# Computed mutations at the interface of a nanobody and a SUN domain

The target was a SUN domain-containing protein from Pentapetalae, possibly a single domain of the full chain. The binder was a nanobody of 120 residues, numbered sequentially along the chain shown, not by an antibody scheme.

Target sequence: MNHGVHRNAERMLKPSFGEPGQCFPLKGSSGFVVIRLRAAIVPEAITLEHVAQSVAYDRSSAPKHCRVSGWFQGHKGLETETVDNMLLLTDFTYDLEKSNAQTFNVLDEIRSSVVDTVRFDFSSNHGSPSHTCIYRLRVHGHEPKSVPLIPADS

Starting binder sequence: QVKLQQSGGGLVQPGGSLRLSCAASESFLYYPDVGWYRQAPGNQRELVATIRLSGTAEYADSVKGRFTISRDNAKNTVYLQMNNLEPGDTAVYYCNLKRLKRGGGEYDYWGQGTQVTVSS

The two are predicted to dock like this:
């Protein structure tokens, strides 16, 4: 018997970088990273974390204006296409005056889409002239009932 | 390639109103930013308004309070409602869709242009 995943069910997904307490630095005040998820999901929300205010007084390296996009890559290499079929999942401003972990819902129009790869874009940070730190990015969602066409097995 | 089909525009008296439309051949869910630009003869193309997929809109100072941008993601169409038109609004208006590149930066896709003329 198949079990449906709760609409609000949360799956803890860890990116390949940005572990709590240690940052992944990116030069400058704008840029992006691409993250392969451990499994394909139907995304519901994004959580961005920075270092807690109690641990670090200078949090100017936090990303500020952000976008998260996603797509289903499957087994294809990331550099195989020049025109992307990225769907915008959400955009937001990370606010230093709020909790160090901030959660942003995926747009309603996208909630039926399956992704296995996300891209996190920041167009500004909170004042650091040299770099922007990504401590942790979490993608929450549920397992899809079916995935897009899968290449031959391994 | 996405194809953009603009409609609306024309000749209108000062104080009048027009509504521009731009329909895309692809889902707007691939285009985080959608907007309108305009170009008068002898001038550079300038931003008029943009609207994000989430519905957040931004306007050039010269049109704030008079123009309203909206997007219908189900119909893949962006609109520009232009009220209280002035002779200075005379220009060719272009819709624009921006799409992110995986390697960074953006692609810009442009409609064919629609003439708006405000003259008494």
């Amino acid at each position: 018997m198949n079990h449906g995943v709760h609409r609000n069910a949360e799956r803890m997904l860890k990116p390949s970088f940005g572990e709590p307490g240690q940052c992944f630095p990116l030069k400058g005040s704008s840029g992006f990273v691409v993250i392969r998820l451990r499994a394909a999901i139907v995304p519901e929300a994004i959580t961005l974390e920075h270092v807690a205010q109690s641990v670090a007084y200078d949090r100017s390296s936090a990303p500020k204006h952000c976008r998260v996009s996603g797509w289903f890559q499957g087994h294809k290499g990331l550099e195989t296409e020049t025109v992307d079929n990225m769907l915008l999942l959400t955009d937001f401003t990370y606010d230093l005056e709020k909790s160090n972990a901030q959660t942003f819902n995926v747009l309603d129009e996208i909630r039926s889409s399956v992704v296995d790869t996300v891209r996190f874009d920041f167009s500004s940070n909170h004042g650091s002239p040299s770099h922007t730190c990504i401590y942790r990015l979490r993608v929450h969602g549920h397992e899809p009932k079916s995935v897009p066409l899968i290449p031959a097995d391994s | 390639q996405v194809k953009l089909q603009q409609s609306g525009g024309g000749l209108v008296q000062p104080g009048g109103s027009l509504r521009l439309s731009c329909a895309a051949s692809e889902s707007f869910l691939y285009y985080p930013d959608v907007g309108w630009y305009r170009q008068a003869p002898g001038n550079q193309r300038e931003l008029v308004a943009t609207i994000r997929l989430s519905g957040t809109a931004e306007y050039a100072d010269s049109v704030k309070g008079r123009f309203t941008i909206s997007r219908d993601n189900a119909k893949n169409t962006v609109y520009l409602q232009m009220n209280n038109l002035e002779p200075g609004d005379t220009a060719v208006y272009y819709c624009n869709l921006k799409r992110l590149k995986r390697g960074g930066g953006e692609y810009d896709y442009w409609g064919q242009g629609t003439q708006v003329t405000v003259s008494s």

The site considered here combines strands and loops of the target. The strands supply R67, W71, L87, L88, D91 and R119, and the loops supply V83, D84, N85, M86, L107, E109 and I110. It therefore offers acidic groups, two arginines and a good deal of greasy surface. Structures and outcomes alike were computed by a prediction model, and none has been tested by experiment. Each candidate was compared with the parent, the best design up to that point.

## Y30L

The first mutation replaced the tyrosine at position 30, in CDR1, with leucine. The starting binder had no reliably predicted placement on the target, so no contacts could be assigned to Y30.

If the binder were given Y30L, it would likely bind the target about as well as before. The starting design remained the parent. L30 had no dependable placement either, so the contacts cannot show whether losing the aromatic ring and hydroxyl mattered.

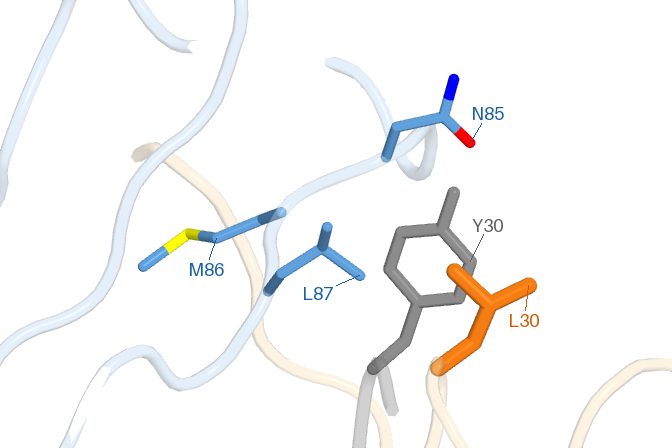
Close-up of Y30L, with the old side chain in gray, the new one in orange and target residues N85, M86 and L87 in blue. The close-ups each come from a single predicted structure, whose polar contacts are dashed; the text counts only contacts that most of the models share.

## F28L + S54G + L100W

Three mutations were made together: F28L in CDR1, S54G in CDR2 and L100W in CDR3. The parent still lacked a reliable pose, so none of the old residues had contacts that could be read.

The triple variant bound the target far better, probably, and all three mutations were carried forward. W100 now packed against target R67, M86 and L88, while G54 came near L107 and E109, and L28 had no lasting contact. A large aromatic side chain suits such a mixed surface, which may have helped, but the three contributions cannot be separated.

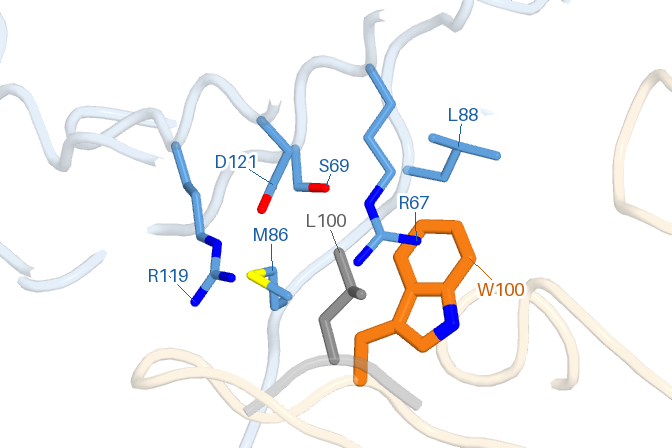
Close-up of L100W, with target residues R67, S69, M86, L88, R119 and D121.

## G104E

Position 104 lies in CDR3, where the parent's glycine sat near target R119 with only slight contact. The mutation introduced a larger, negatively charged side chain.

The short version for G104E was likely worse binding, and G104 was kept. E104 reached only the edge of target T82 and formed no salt bridge with R119. Elsewhere, W100 gained packing on R119 but lost L88, and R52 also moved off L88 and away from R67. The added bulk may have disturbed neighboring contacts without its charge finding a partner.

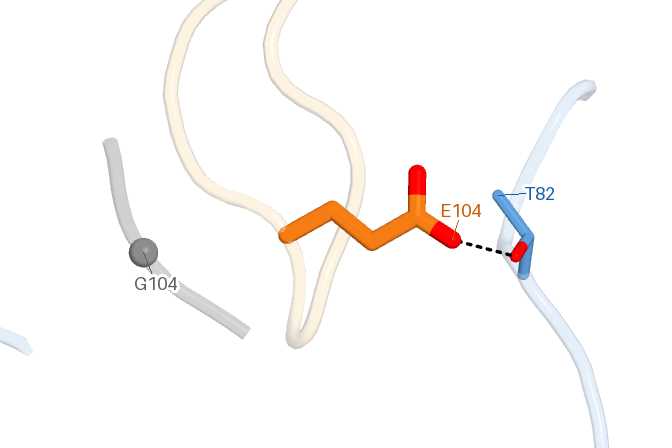
Close-up of G104E, with the old binder laid onto the new pose and target residue T82 drawn.

## L53P

In the parent, L53 of CDR2 packed against target L107 and E109. The mutation put proline there.

Computed for L53P was far weaker binding to the target, so the parent stood. The variant had no dependable pose, and P53 could be assigned no contacts. Proline is smaller than leucine and restricts the backbone, either of which may have cost the loop its fit.

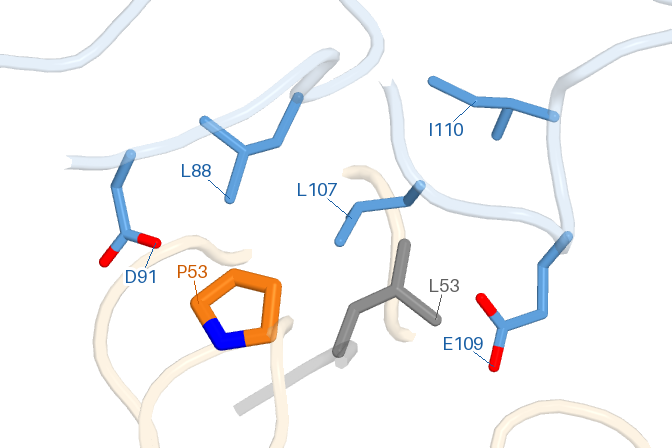
Close-up of L53P, with target residues L88, D91, L107, E109 and I110.

## K101R

K101, in CDR3, contacted the target through its backbone, which hydrogen-bonded to R119. The mutation exchanged one positively charged side chain for another.

Relative to the parent, K101R was predicted to improve binding, and it was carried forward. R101 formed a salt bridge with target D84, as did the neighboring R99. R102 gained a side-chain hydrogen bond to the backbone of V83, and the backbone of G54 bonded to E109. R52 lost its packing on L88 and its closeness to the like-charged R67. Arginine's broader charged group may have suited the acidic D84 better than lysine's.

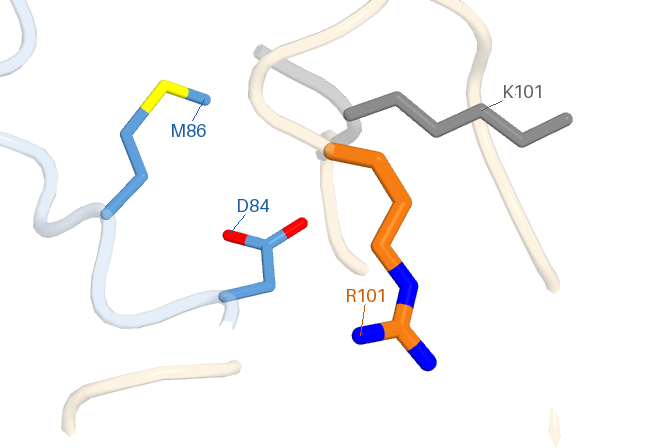
Close-up of K101R, with target residues D84 and M86.

## R52Q

R52, in CDR2, formed a salt bridge with target D91. Glutamine is polar but carries no charge.

If the binder were given R52Q, it would likely bind the target far worse. The mutation was dropped. No dependable pose remained, and Q52 had no assignable contacts. The likeliest reason is the loss of the positive charge opposite D91.

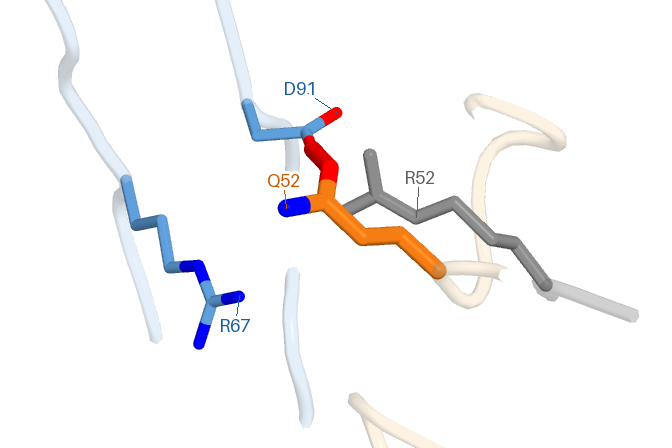
Close-up of R52Q, with target residues R67 and D91.

## R102S

R102, in CDR3, was among the parent's busiest residues. Its side chain packed on target W71, E81, D84 and M86, formed salt bridges with E81 and D84, and hydrogen-bonded to N85 and to the backbone of V83. Its own backbone bonded to D84 and R119. The mutation left a short, uncharged side chain.

The R102S variant bound the target worse, probably, and R102 was retained. S102 kept only packing on W71 and the hydrogen bond to the V83 backbone. R99 also lost its salt bridge with D84, and G54 its backbone bond to E109, although W100 gained packing on M86. Serine has neither the charge nor the reach of arginine, which plausibly accounts for much of the loss.

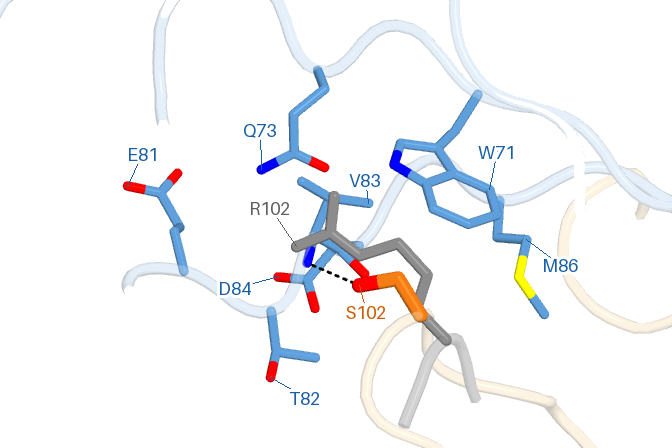
Close-up of R102S, with target residues W71, Q73, E81, T82, V83, D84 and M86.

## L28F + W100M + G103D

This candidate combined L28F in CDR1 with W100M and G103D in CDR3. In the parent, L28 had no lasting contact, W100 packed on target R67, and G103 lay at the edge of R119.

The short version for L28F + W100M + G103D was likely far worse binding, and none of the three was kept. F28 still made no lasting contact, M100 packed on M86 instead of R67, and D103 only skirted the target's F32 and R119. The binder's D33 gained a salt bridge with R67, but R52 now sat near that same arginine, like charge facing like. Salt bridges from R99 to D84 and from R102 to E81 disappeared, as did the G54 backbone bond to E109. Loss of the aromatic ring at 100 may have contributed, though the mutations cannot be told apart.

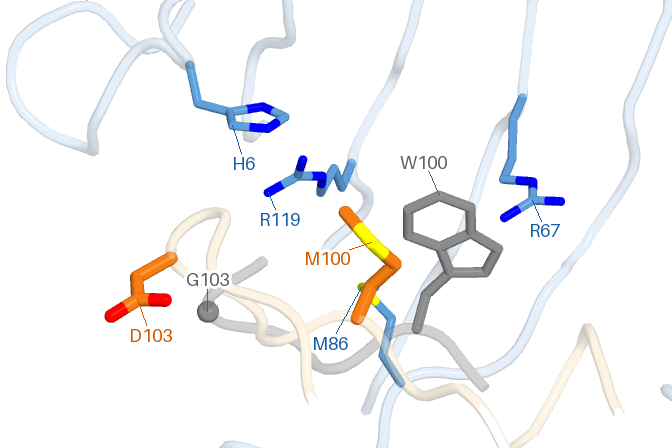
Close-up of W100M and G103D, with target residues H6, R67, M86 and R119.

## D33F

D33, in CDR1, had no lasting contact with the target in the parent. The mutation replaced its negative charge with an aromatic ring.

Computed for D33F was tighter binding to the target, and the mutation was carried forward. F33 made no lasting contact either. Among other residues, the side chain of R99 gained a hydrogen bond to the backbone of M86, while R102 lost its bonds to the V83 backbone and, through its own backbone, to R119. These mixed changes do not explain the improvement.

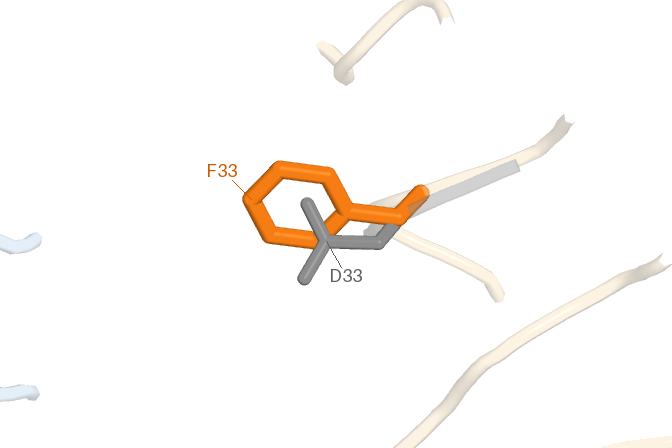
Close-up of D33F, with no target residue close enough to be drawn.

## L53V + R101N + R102Y

One CDR2 mutation, L53V, was joined by two in CDR3, R101N and R102Y. In the parent, L53 packed on target L107 and E109, and R101 packed on and salt-bridged D84. R102 formed a salt bridge and a backbone hydrogen bond with D84, bonded to N85, and packed on W71, D84 and M86.

Relative to the parent, the triple variant was predicted to bind far worse, so the parent was unchanged. V53 still packed on L107 and E109 and added L88. N101, however, only grazed T82 and M86, and Y102 packed on V34, W71 and V83 of the target. R99 lost its bond to the M86 backbone. Removing two positive charges beside D84 is a plausible cause, though the combination isolates neither.

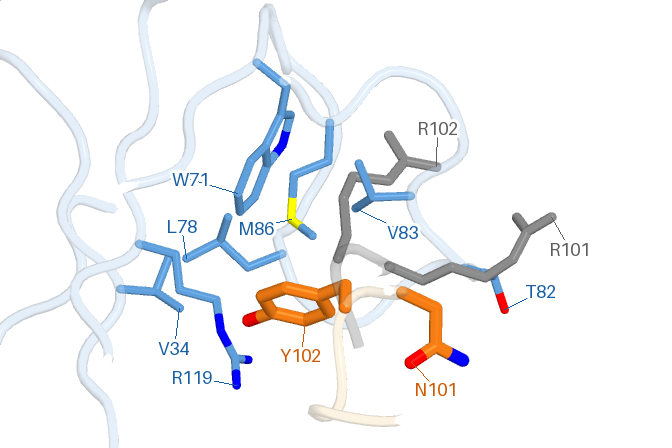
Close-up of R102Y and R101N, with target residues V34, W71, L78, T82, V83, M86 and R119.

## R52H + L53F + G104A

Here two neighboring CDR2 residues changed along with one in CDR3. R52 held its salt bridge with target D91, L53 packed on L107 and E109, and G104 lay at the margin of R119.

If the binder were given R52H, L53F and G104A, it would likely bind the target far worse. All three were discarded. The variant lacked a dependable pose, so no new contacts could be read. Histidine is a weaker carrier of positive charge than arginine, which may have mattered at D91, but the shares of the three remain unknown.

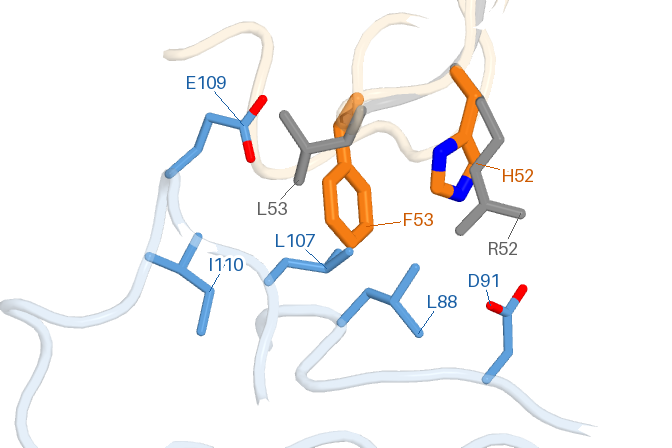
Close-up of L53F and R52H, with the variant laid onto the earlier design's pose and target residues L88, D91, L107, E109 and I110 drawn.

## R52Y + R99K + G103Y

This candidate changed R52 in CDR2 and R99 and G103 in CDR3. In the parent, R52 salt-bridged target D91, G103 lay beside R119, and R99 packed on and salt-bridged D84 while bonding to the backbones of D84 and M86.

The R52Y + R99K + G103Y variant bound the target far worse, probably, and the parent was kept. The binder shifted on the surface. Y52 merely brushed R67 and D91, K99 bonded to N85, and Y103 packed on V34, W71 and L78. L29 and Y30 gained contacts with L87, L88 and M86, but L53 and G54 lost theirs with E109, and R102 its bond to N85. Losing the charged pairings with D91 and D84 may have outweighed the new greasy contacts.

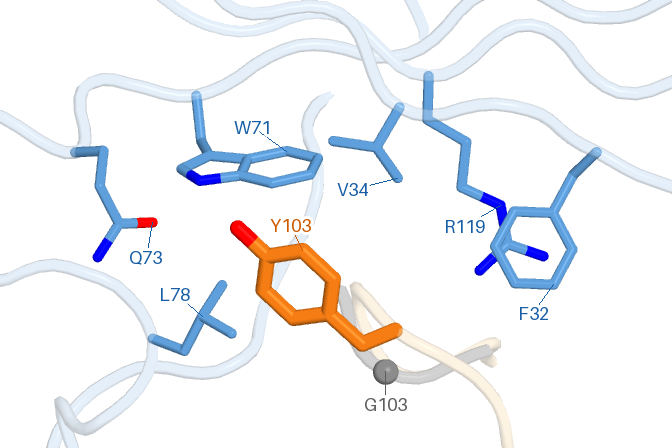
Close-up of G103Y, with target residues F32, V34, W71, Q73, L78 and R119.

## G104L

G104 again sat at the edge of target R119. Leucine brought a bulky, uncharged side chain to this CDR3 position.

The short version for G104L was likely far worse binding, and glycine stayed. L104 made no lasting contact. W100 gained packing on M86 and R119, yet R99 lost its bond to the M86 backbone, and R102 lost both its packing on D84 and its backbone bond to that residue. Bulk at 104 may have displaced the nearby arginines.

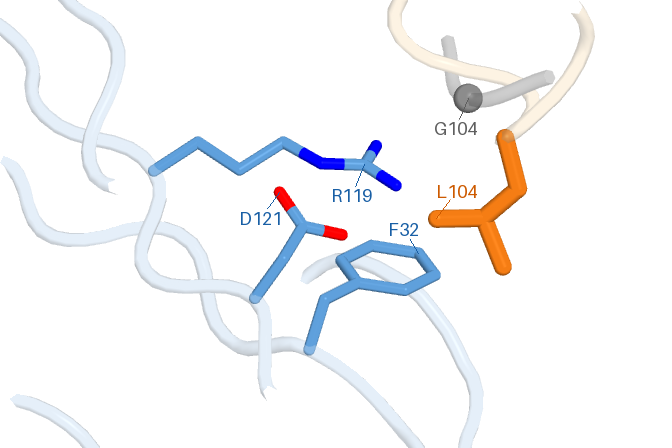
Close-up of G104L, with target residues F32, R119 and D121.

## R102H

R102 made the same contacts as before with target W71, D84, N85 and M86, including the salt bridge with D84. Histidine is smaller and usually carries little charge at neutral pH.

Computed for R102H was weaker binding to the target, and the parent was retained. H102 kept the packing, the backbone bond to D84 and the bond to N85. Only the salt bridge was missing, so the lost charge is the likeliest reason.

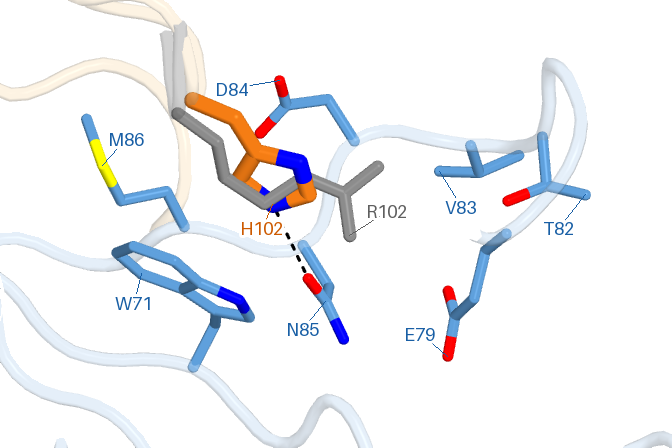
Close-up of R102H, with target residues W71, E79, T82, V83, D84, N85 and M86.

## R102Y

The same arginine, with the same contacts, was exchanged for tyrosine, which is aromatic and uncharged.

Relative to the parent, R102Y was predicted to weaken binding greatly, and it was not adopted. Y102 packed on target V34, W71, L78 and V83, but its links to D84 and N85 were gone. R99 also lost its salt bridge with D84 and its bond to the M86 backbone, and R101 its packing on D84. Greasy contact apparently did not replace the charge.

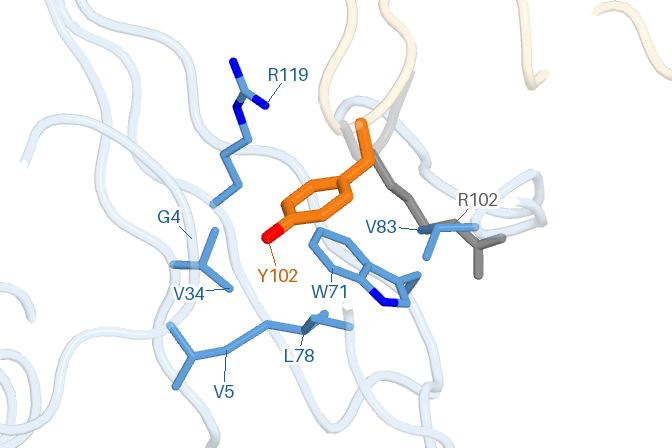
Close-up of R102Y, with target residues G4, V5, V34, W71, L78, V83 and R119.

## The final design

The best design was the parent carrying F28L, S54G, L100W, K101R and D33F, predicted to bind far better than the starting binder, with a confidently modelled interface.

Final binder sequence: QVKLQQSGGGLVQPGGSLRLSCAASESLLYYPFVGWYRQAPGNQRELVATIRLGGTAEYADSVKGRFTISRDNAKNTVYLQMNNLEPGDTAVYYCNLKRWRRGGGEYDYWGQGTQVTVSS

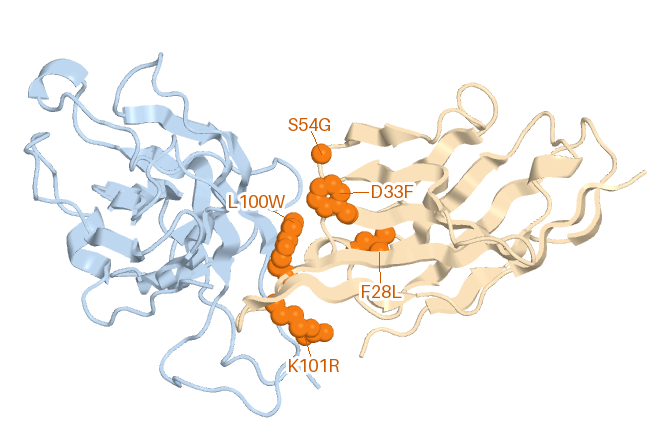
The whole final complex, with the target in pale blue, the binder in pale orange and the side chains that differ from the start as orange spheres.

## What this target wants from a binder

The predictions favor a cluster of arginines facing the target's acidic residues. At position 102, serine, histidine and tyrosine were each predicted to be worse, so arginine's charge and reach both appear useful beside D84. At 101, arginine was favored over lysine. R99 also pairs with D84, but its replacement was tried only in company. At 52, a positive charge opposite D91 seems important, since glutamine alone was computed to be far worse.

Leucine at 53 suits the patch formed by L107 and E109, and proline there is best avoided; valine and phenylalanine were never tested alone. Tryptophan at 100 packs on R67, and an aromatic residue looks suitable, although its benefit was never isolated. The same doubt covers L28 and G54. In the final model, L29, Y30 and P32 add greasy contacts with I110, L87 and L88, and Y30 also packs on N85.

Glycine is the favored choice at 104, where glutamate and leucine each did worse alone. Changes at 103 failed only within combinations, so caution is warranted there. Phenylalanine at 33 was favored without a visible contact to explain it. Overall, the predictions favor keeping the charged pairings with D84 and D91 over trading them for extra greasy surface.